# Side-chain swaps in a minibinder against minor tail protein

The target was minor tail protein: MAVTAGIYPKMFESALLEEIKLDTDTVKVMLCTSASNAYSGRNTVKYKADVTNEVTGTGYTAGGVTLSGTRISSATGAVYTFDFSTDPVWTTSTITARYAVFYDDTPTNKPLLVWWDFGQDEISSSGNFTLTLSASGIFTLTAS

The starting minibinder was: SVLIEPPREGESNLAVINRALRETGAFIAEYGEEALKYVEVEPETDEDGRPYVVIRFFRPEDR

Folding the sequences together gives this model.
């Protein structure tokens, strides 16, 4: 099964309350094991602390990594893209993960944004664990 | 409204994204389940198998 992704619906509530400012806020991505509610709770969880079973292991620090490089937004016609230019990576890591969880680290409560489900456990063994971002970004907004 | 409005004077692409997400939240808060007719969230995979998410807004006249 291919990797799938979605938003956390509570992201829209966090946006309404002006908690999320994607132009300036630090965005991080953390990894979670197959036991996590990262996907199964997607319709109810709102903040980083609501998500269970973050990965542990060599080369992994709780909270994950900061999305880095150049913050990218683009507009082609009615399509707006949100992205970062550098793929997140855990170097020299020995970890097993099922989900990636993107969240806004700047607000105290750390609102959730996007989840990835790898469809299976993905494993690093004294090597790189890399999330390869699409050229279409983390997400797009399209007016129809 | 949930539709993406044109950029305002001096508004960056990121500011448009922030505003669109905020306005979507307001629309959902006001109309609840009815808002789901006009906002779709779809998982997508690019040609290299990399995931991304598409959030689509539909105009009321397209129903």
């Amino acid at each position: 099964m291919a990797v799938t992704a979605g938003i956390y619906p509570k992201m829209f509530e966090s946006a309404l309350l002006e908690e999320i400012k994607l132009d300036t806020d630090t965005v991080k991505v953390m990894l979670c094991t197959s036991a996590s509610n990262a996907y199964s709770g997607r319709n109810t969880v709102k903040y980083k602390a609501d998500v269970t079973n973050e990965v542990t292991g060599t080369g992994y620090t709780a909270g994950g990594v900061t999305l880095s490089g150049t913050r990218i937004s683009s507009a082609t016609g009615a399509v707006y893209t949100f992205d970062f230019s550098t793929d997140p990576v855990w170097t020299t890591s020995t970890i097993t993960a099922r989900y990636a969880v993107f969240y806004d680290d700047t607000p105290t409560n750390k609102p959730l944004l996007v989840w990835w489900d790898f469809g299976q456990d993905e494993i690093s063994s004294s090597g790189n664990f890399t999330l390869t971002l699409s050229a279409s970004g983390i997400f797009t907004l399209t007016a129809s | 409204s949930v539709l993406i409005e044109p950029p305002r004077e001096g508004e960056s692409n990121l500011a448009v994204i922030n505003r669109a997400l905020r306005e979507t939240g307001a629309f959902i808060a006001e109309y609840g389940e009815e808002a789901l007719k006009y906002v779709e969230v779809e998982p997508e995979t690019d040609e290299d198998g990399r995931p991304y998410v598409v959030i689509r807004f539909f105009r009321p006249e397209d129903r």

All structures and outcomes here came from computer predictions, assessed where the two proteins meet, and none was measured.

## Trial 1: V53N

Binder V53, on strand 2, touched target A5, G6 and F139, while its backbone hydrogen-bonded to those of target I138 and T140. With asparagine there, computed binding went down, and the starting design remained the incumbent, or best design so far.

N53 kept those contacts, reached target I7 and hydrogen-bonded to the backbone of target G6. Burying a polar amide among nonpolar neighbors probably cost more than the new bond repaid.

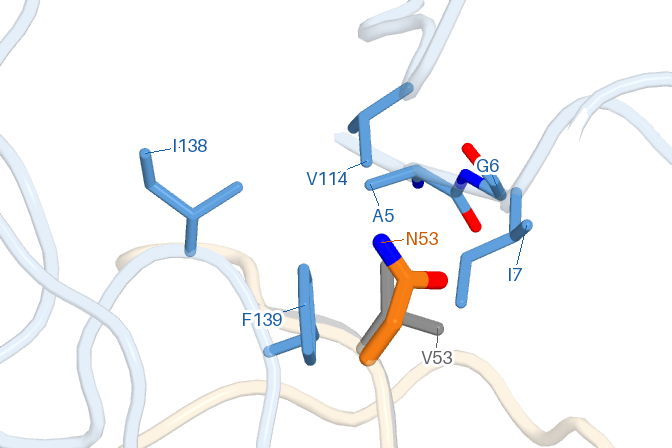
V53N near target A5, G6, I7 and F139, with the old side chain in gray, the new one in orange and target residues in blue. Each close-up shows one of several predicted models, with close polar atoms joined by dashes; some don't hold up in repeat predictions, and the text doesn't count them.

## Trial 2: G25D+R50Q

Binder G25, in helix 1, only grazed target F12 and L16, while R50, on strand 2, lay against target T132 and S134. Computed binding fell sharply with the two swaps, and both were discarded.

The variant could not be placed reliably on the target. Aspartate may have forced bulk and charge into a tight hydrophobic spot, but its effect could not be separated from that of R50Q.

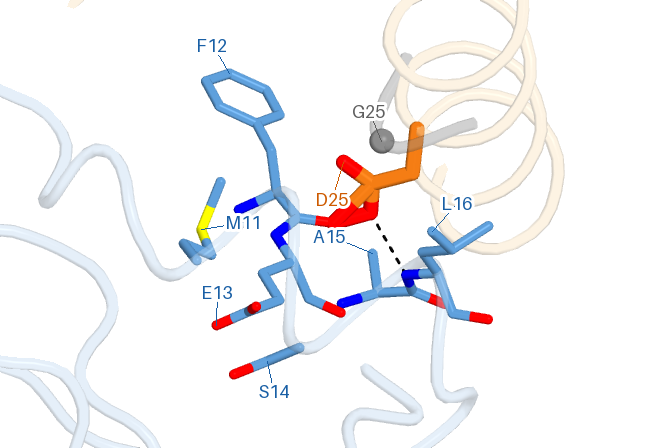
G25D beside target M11, F12, A15 and L16.

## Trial 3: A29L+I55Q

Binder A29, in helix 1, brushed target L16. On strand 2, I55 contacted target F12 and L141 and paired its backbone with target T140 and T142. Together the swaps lowered computed binding, so the incumbent stayed.

No dependable arrangement of the complex emerged. Glutamine might have suited the hydrophobic patch poorly, or the larger leucine might have crowded its surroundings.

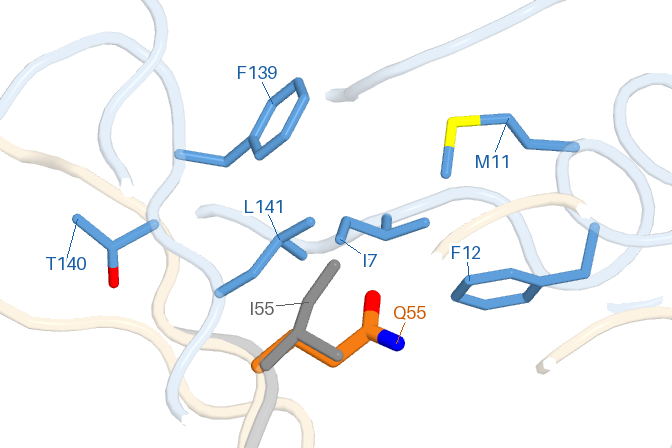
I55Q among target I7, F12, F139 and L141.

## Trial 4: I28P

Proline replaced binder I28, a helix 1 residue that rested on target F12. Computed binding dropped steeply, and isoleucine was retained.

The prediction left the binder's position uncertain. Proline lacks the backbone amide hydrogen used in helical bonding, so it plausibly distorted the helix as well as removing a hydrophobic contact.

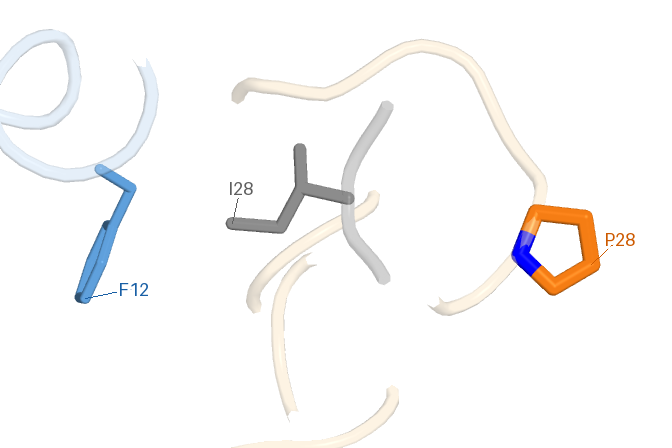
I28P near target F12, with the variant laid onto the earlier design's pose.

## Trial 5: I17V+Y52L

Binder I17, in helix 1, nestled among target Y80, F82, F139 and L141, and Y52, on strand 2, lay over target S134 and S136. Computed binding went down, and neither swap was kept.

V17 no longer reached target F82, while L52 met target S136, G137 and F139. Binder P43 gained target A5, and binder I55 lost target F12. The shorter valine may have underfilled its hydrophobic site, though either swap could have contributed.

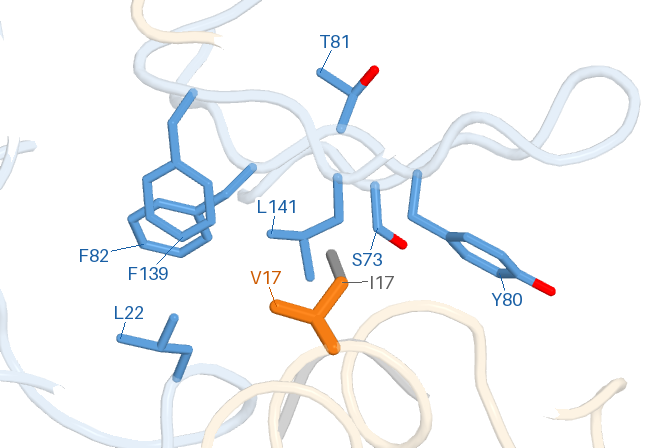
I17V among target Y80, F82, F139 and L141.

## Trial 6: V2P+F57Y

Binder V2, in a loop, had no steady contact with the target. F57, on strand 2, leaned on target L141 and shared backbone hydrogen bonds with target T142 and S144. Computed binding went up by a large margin, making this variant the incumbent.

P2 still had no steady partner, and Y57 kept the contacts of phenylalanine. Elsewhere, binder L21 gained target M11, binder V41 gained target F12, and binder V53 lost target F139. These modest shifts did not clearly explain so large a gain, and neither swap could be credited alone.

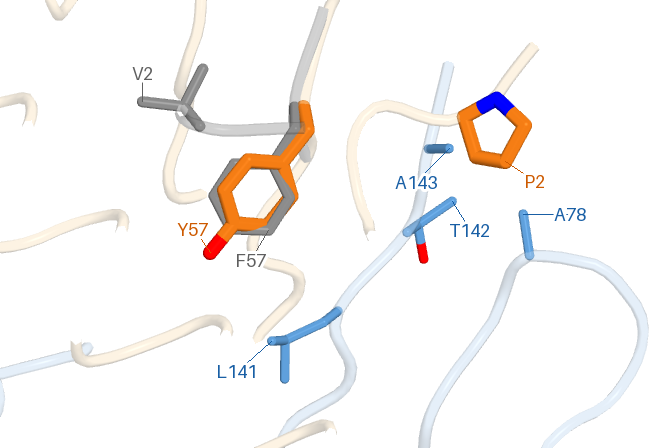
V2P+F57Y, shown with target A78, L141, T142 and A143.

## Trial 7: Y57T

The binder's newly acquired Y57, whose ring touched target L141, was changed to threonine. Computed binding declined, so tyrosine stayed.

T57 preserved the backbone bonds to target T142 and S144 but lost L141. Among other shifts, the recently gained contacts with target M11 and F12 disappeared. A large side chain covering L141 apparently added something that strand pairing alone could not supply.

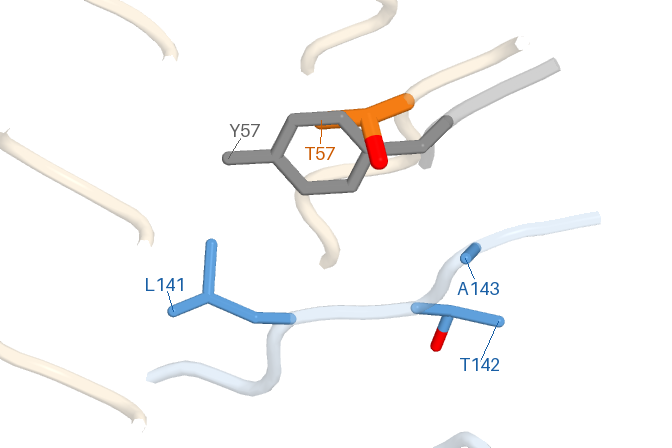
Y57T beside target L141, T142 and A143.

## Trial 8: Y52G+V53L

On the incumbent's strand 2, Y52 touched target S134 and S136, while V53 met target A5, G6 and I7 and paired with I138 and T140. A large fall in computed binding followed the swaps, and the incumbent held.

G52 hardly reached the target. L53 traded target A5 for V114 and F139 and lost its backbone bond to I138. Flexible glycine and the differently branched leucine may both have loosened the strand pairing.

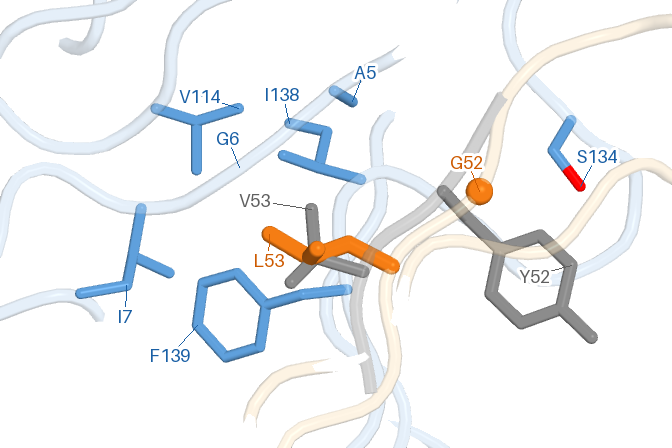
Y52G+V53L near target I7, V114, S134, I138 and F139.

## Trial 9: V53I

Binder V53, seated against target A5, G6 and I7, was lengthened to isoleucine. Computed binding stayed about level, and valine was kept.

I53 maintained those contacts and the backbone pairing, and also reached target V114. Both residues are nonpolar and branch at the beta carbon, a shape that favors strands, which probably made them interchangeable here.

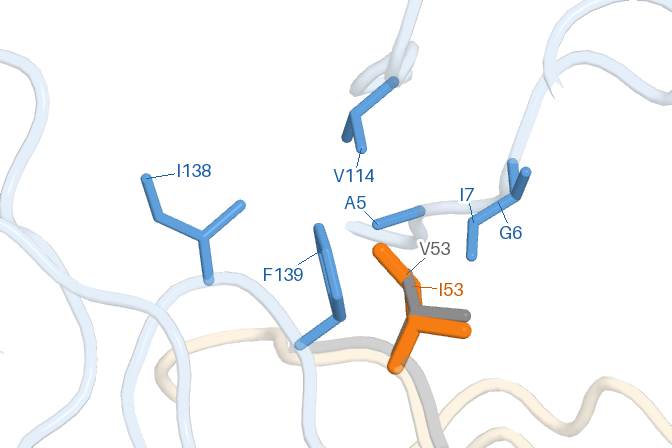
V53I among target A5, G6, I7 and V114.

## Trial 10: R22Q

Glutamine replaced binder R22, which extended from helix 1 to target A15 and E18. There was little change in computed binding, so the incumbent stood.

Q22 touched the same residues and hydrogen-bonded to target E18. That neutral bond may have made up for the lost attraction between opposite charges.

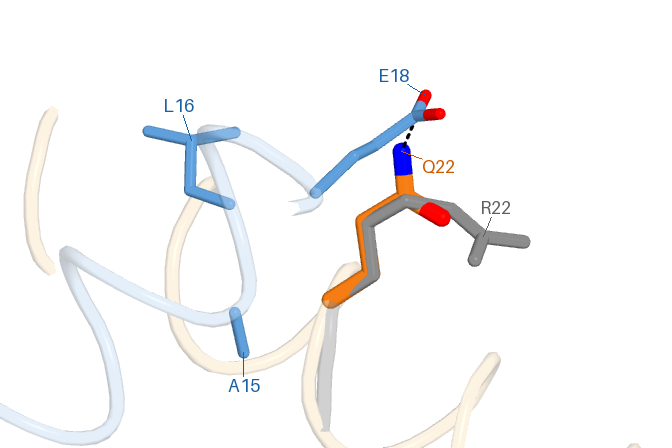
R22Q beside target A15, L16 and E18.

## Trial 11: Y52F

This swap removed the hydroxyl from binder Y52, which lay along the target loop at S134 and S136. Computed binding was essentially unchanged, and the swap was not adopted.

F52 contacted the same serines, suggesting that the ring provided the contact and the hydroxyl contributed little.

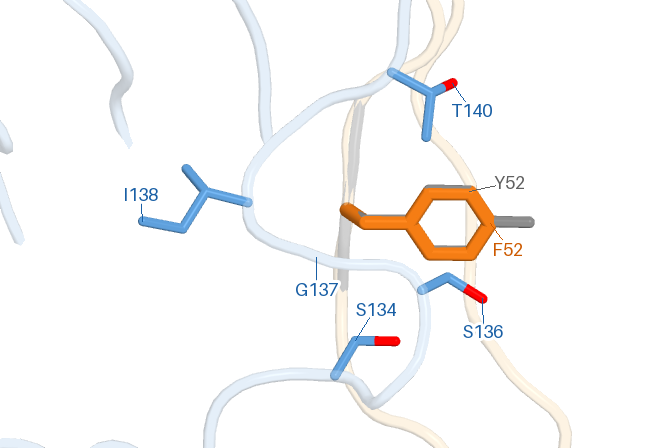
Y52F near target S134, S136 and G137.

## Trial 12: V53R

Arginine took the place of binder V53, in the paired strand facing target A5, G6 and I7. Computed binding plunged, leaving the incumbent in place.

The modelled complex was too uncertain for its contacts to be read. A long, charged side chain probably could neither fit this compact, nonpolar site nor find a partner for its charge.

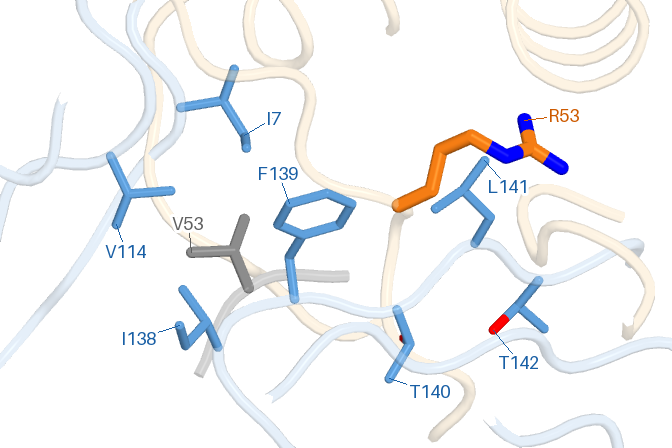
V53R near target I7, V114 and F139, with the variant laid onto the earlier design's pose.

## Trial 13: I17T

Binder I17, surrounded by target Y80, F82, F139 and L141, became threonine. This sent computed binding down, and the swap was dropped.

T17 held on to target L141 alone. Smaller and more polar than isoleucine, it likely left the aromatic cluster poorly filled, in keeping with the contact lost by valine earlier.

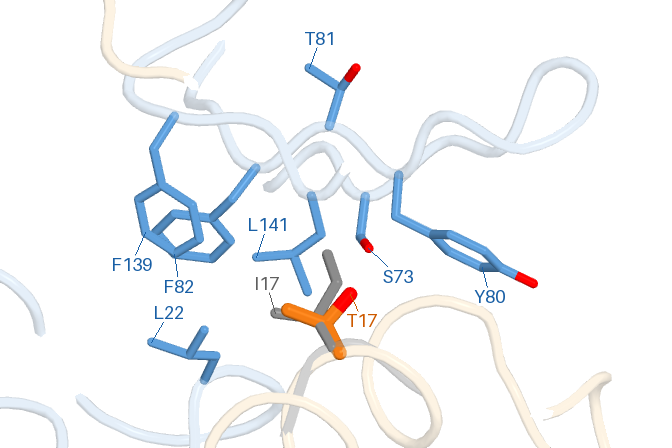
I17T among target Y80, F82, F139 and L141.

## Trial 14: V53N

Asparagine again replaced binder V53 against target A5, G6 and I7, now in the design carrying V2P+F57Y. Computed binding decreased, and valine remained.

N53 kept the same neighbors and backbone bonds, although binder I17 lost target F139 amid other small shifts. Seeing this result in both backgrounds strengthened the inference that the site preferred a nonpolar side chain.

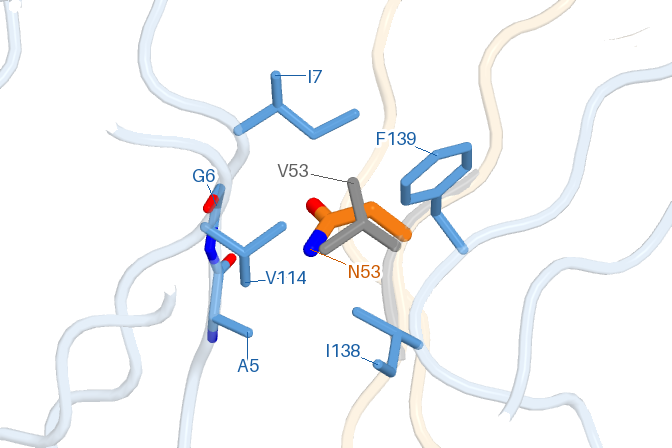
V53N beside target A5, G6, I7 and I138.

## Trial 15: L14A

Binder L14, in helix 1, spanned target D23, R71, S73 and F82 before being trimmed to alanine. Computed binding barely moved, and the incumbent kept leucine.

A14 touched only target D23, while binder I17 picked up target S73. Leucine's contacts, mostly with polar residues, seemed to be worth little despite their spread.

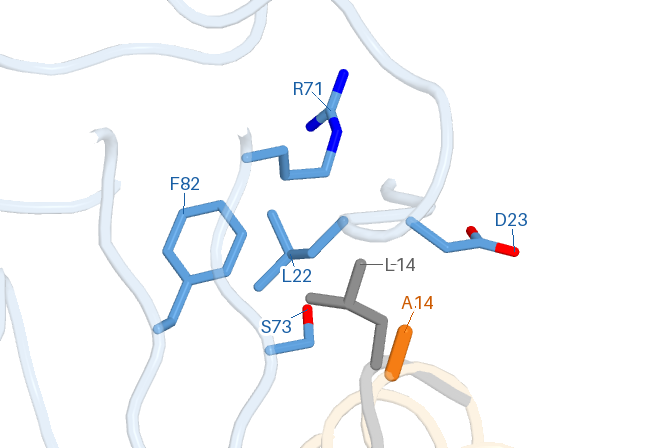
L14A near target D23, R71, S73 and F82.

## Trial 16: N13R

Binder N13, in helix 1, sat against target S73 and Y80. With arginine in its place, computed binding went up, and the variant became the incumbent.

R13 hydrogen-bonded to the backbone of target S74, T76, G77 and V79 and lay against A75 and Y80. Its long reach and hydrogen-bond donors probably let it grip the carbonyls around this loop. Elsewhere, binder L21, R22 and P51 gained target F139, L16 and T4, respectively, while binder L14 lost target F82.

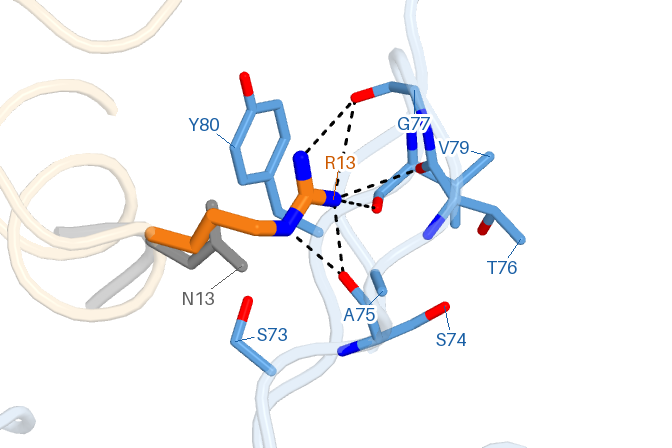
N13R beside target S74, A75, T76, G77, V79 and Y80.

## Trial 17: R22E+D46Y

Binder R22 now touched target A15, L16 and E18, and D46, on strand 1, hydrogen-bonded to target S134. The pair of swaps drove computed binding far down and was rejected.

E22 retained target A15 but put a negative charge close to target E18. Y46 switched to target S136, bonding to its backbone and side chain. Charge repulsion was a plausible cause, given that neutral glutamine had been tolerated at binder position 22, but D46Y was never tested alone.

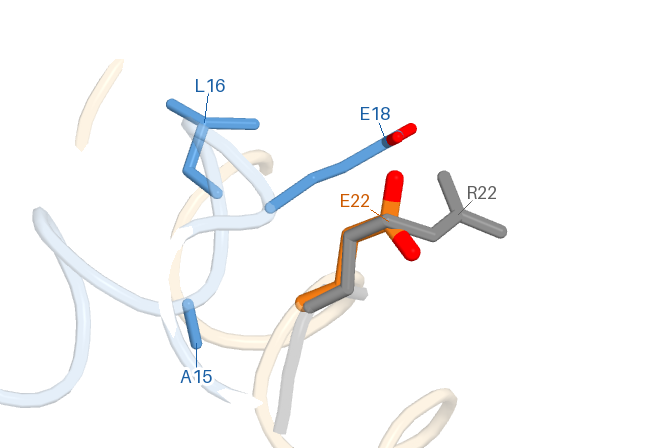
R22E near target A15, L16 and E18.

## Trial 18: V41I

Binder V41, on strand 1, contacted target I7 and F12. Enlarging it to isoleucine left computed binding about where it was, and the incumbent was retained.

I41 met the same residues, while binder L21 lost target F139. The site appeared to accommodate the extra carbon without benefiting from it.

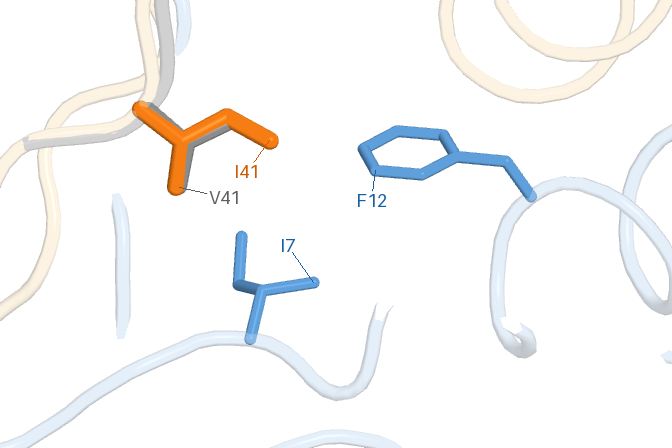
V41I beside target I7 and F12.

## The final design: V2P+N13R+F57Y

The best design overall was: SPLIEPPREGESRLAVINRALRETGAFIAEYGEEALKYVEVEPETDEDGRPYVVIRYFRPEDR

Its computed binding was far above that of the starting design, and its interface was predicted with confidence.

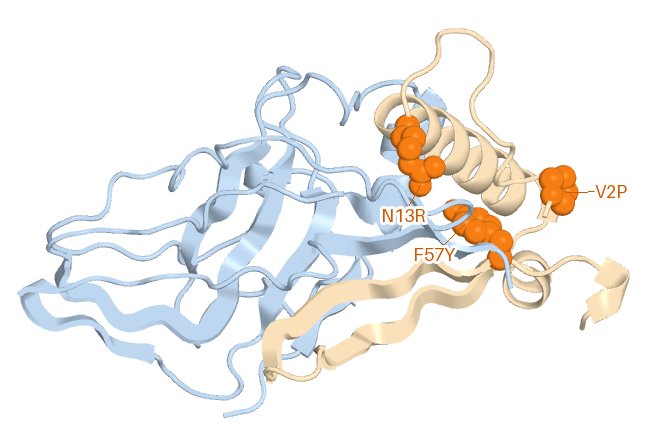
The whole final complex, with the target in pale blue, the binder in pale orange and the side chains of V2P+N13R+F57Y as orange spheres.

## What this target wanted from a binder

The predictions favored a binder strand whose positions 53, 55 and 57 paired with the target backbone from I138 to S144. Position 53 did best with nonpolar, beta-branched valine or isoleucine, and position 57 with an aromatic ring against target L141. Tyrosine there, together with proline at binder position 2, gave the largest predicted gain.

Along the binder helix, the predictions favored isoleucine at 17 to fill the cluster of target Y80, F82, F139 and L141, and arginine at 13 to bond with the target backbone between S74 and V79. Arginine or glutamine suited position 22, beside target E18. Hydrophobic binder residues L21, I28, V41 and I55 gathered around target F12. L14A, V41I and Y52F were tolerated without benefit.

The predictions argued against polar or charged residues at binder position 53, threonine at 17 or 57, and proline at 28. With less certainty, because these swaps came in pairs, they also disfavored acidic residues at 22 or 25, glycine at 52 and glutamine at 55. Added contacts alone did not reliably raise computed binding, and matching each side chain to the chemistry of its site appeared to matter more.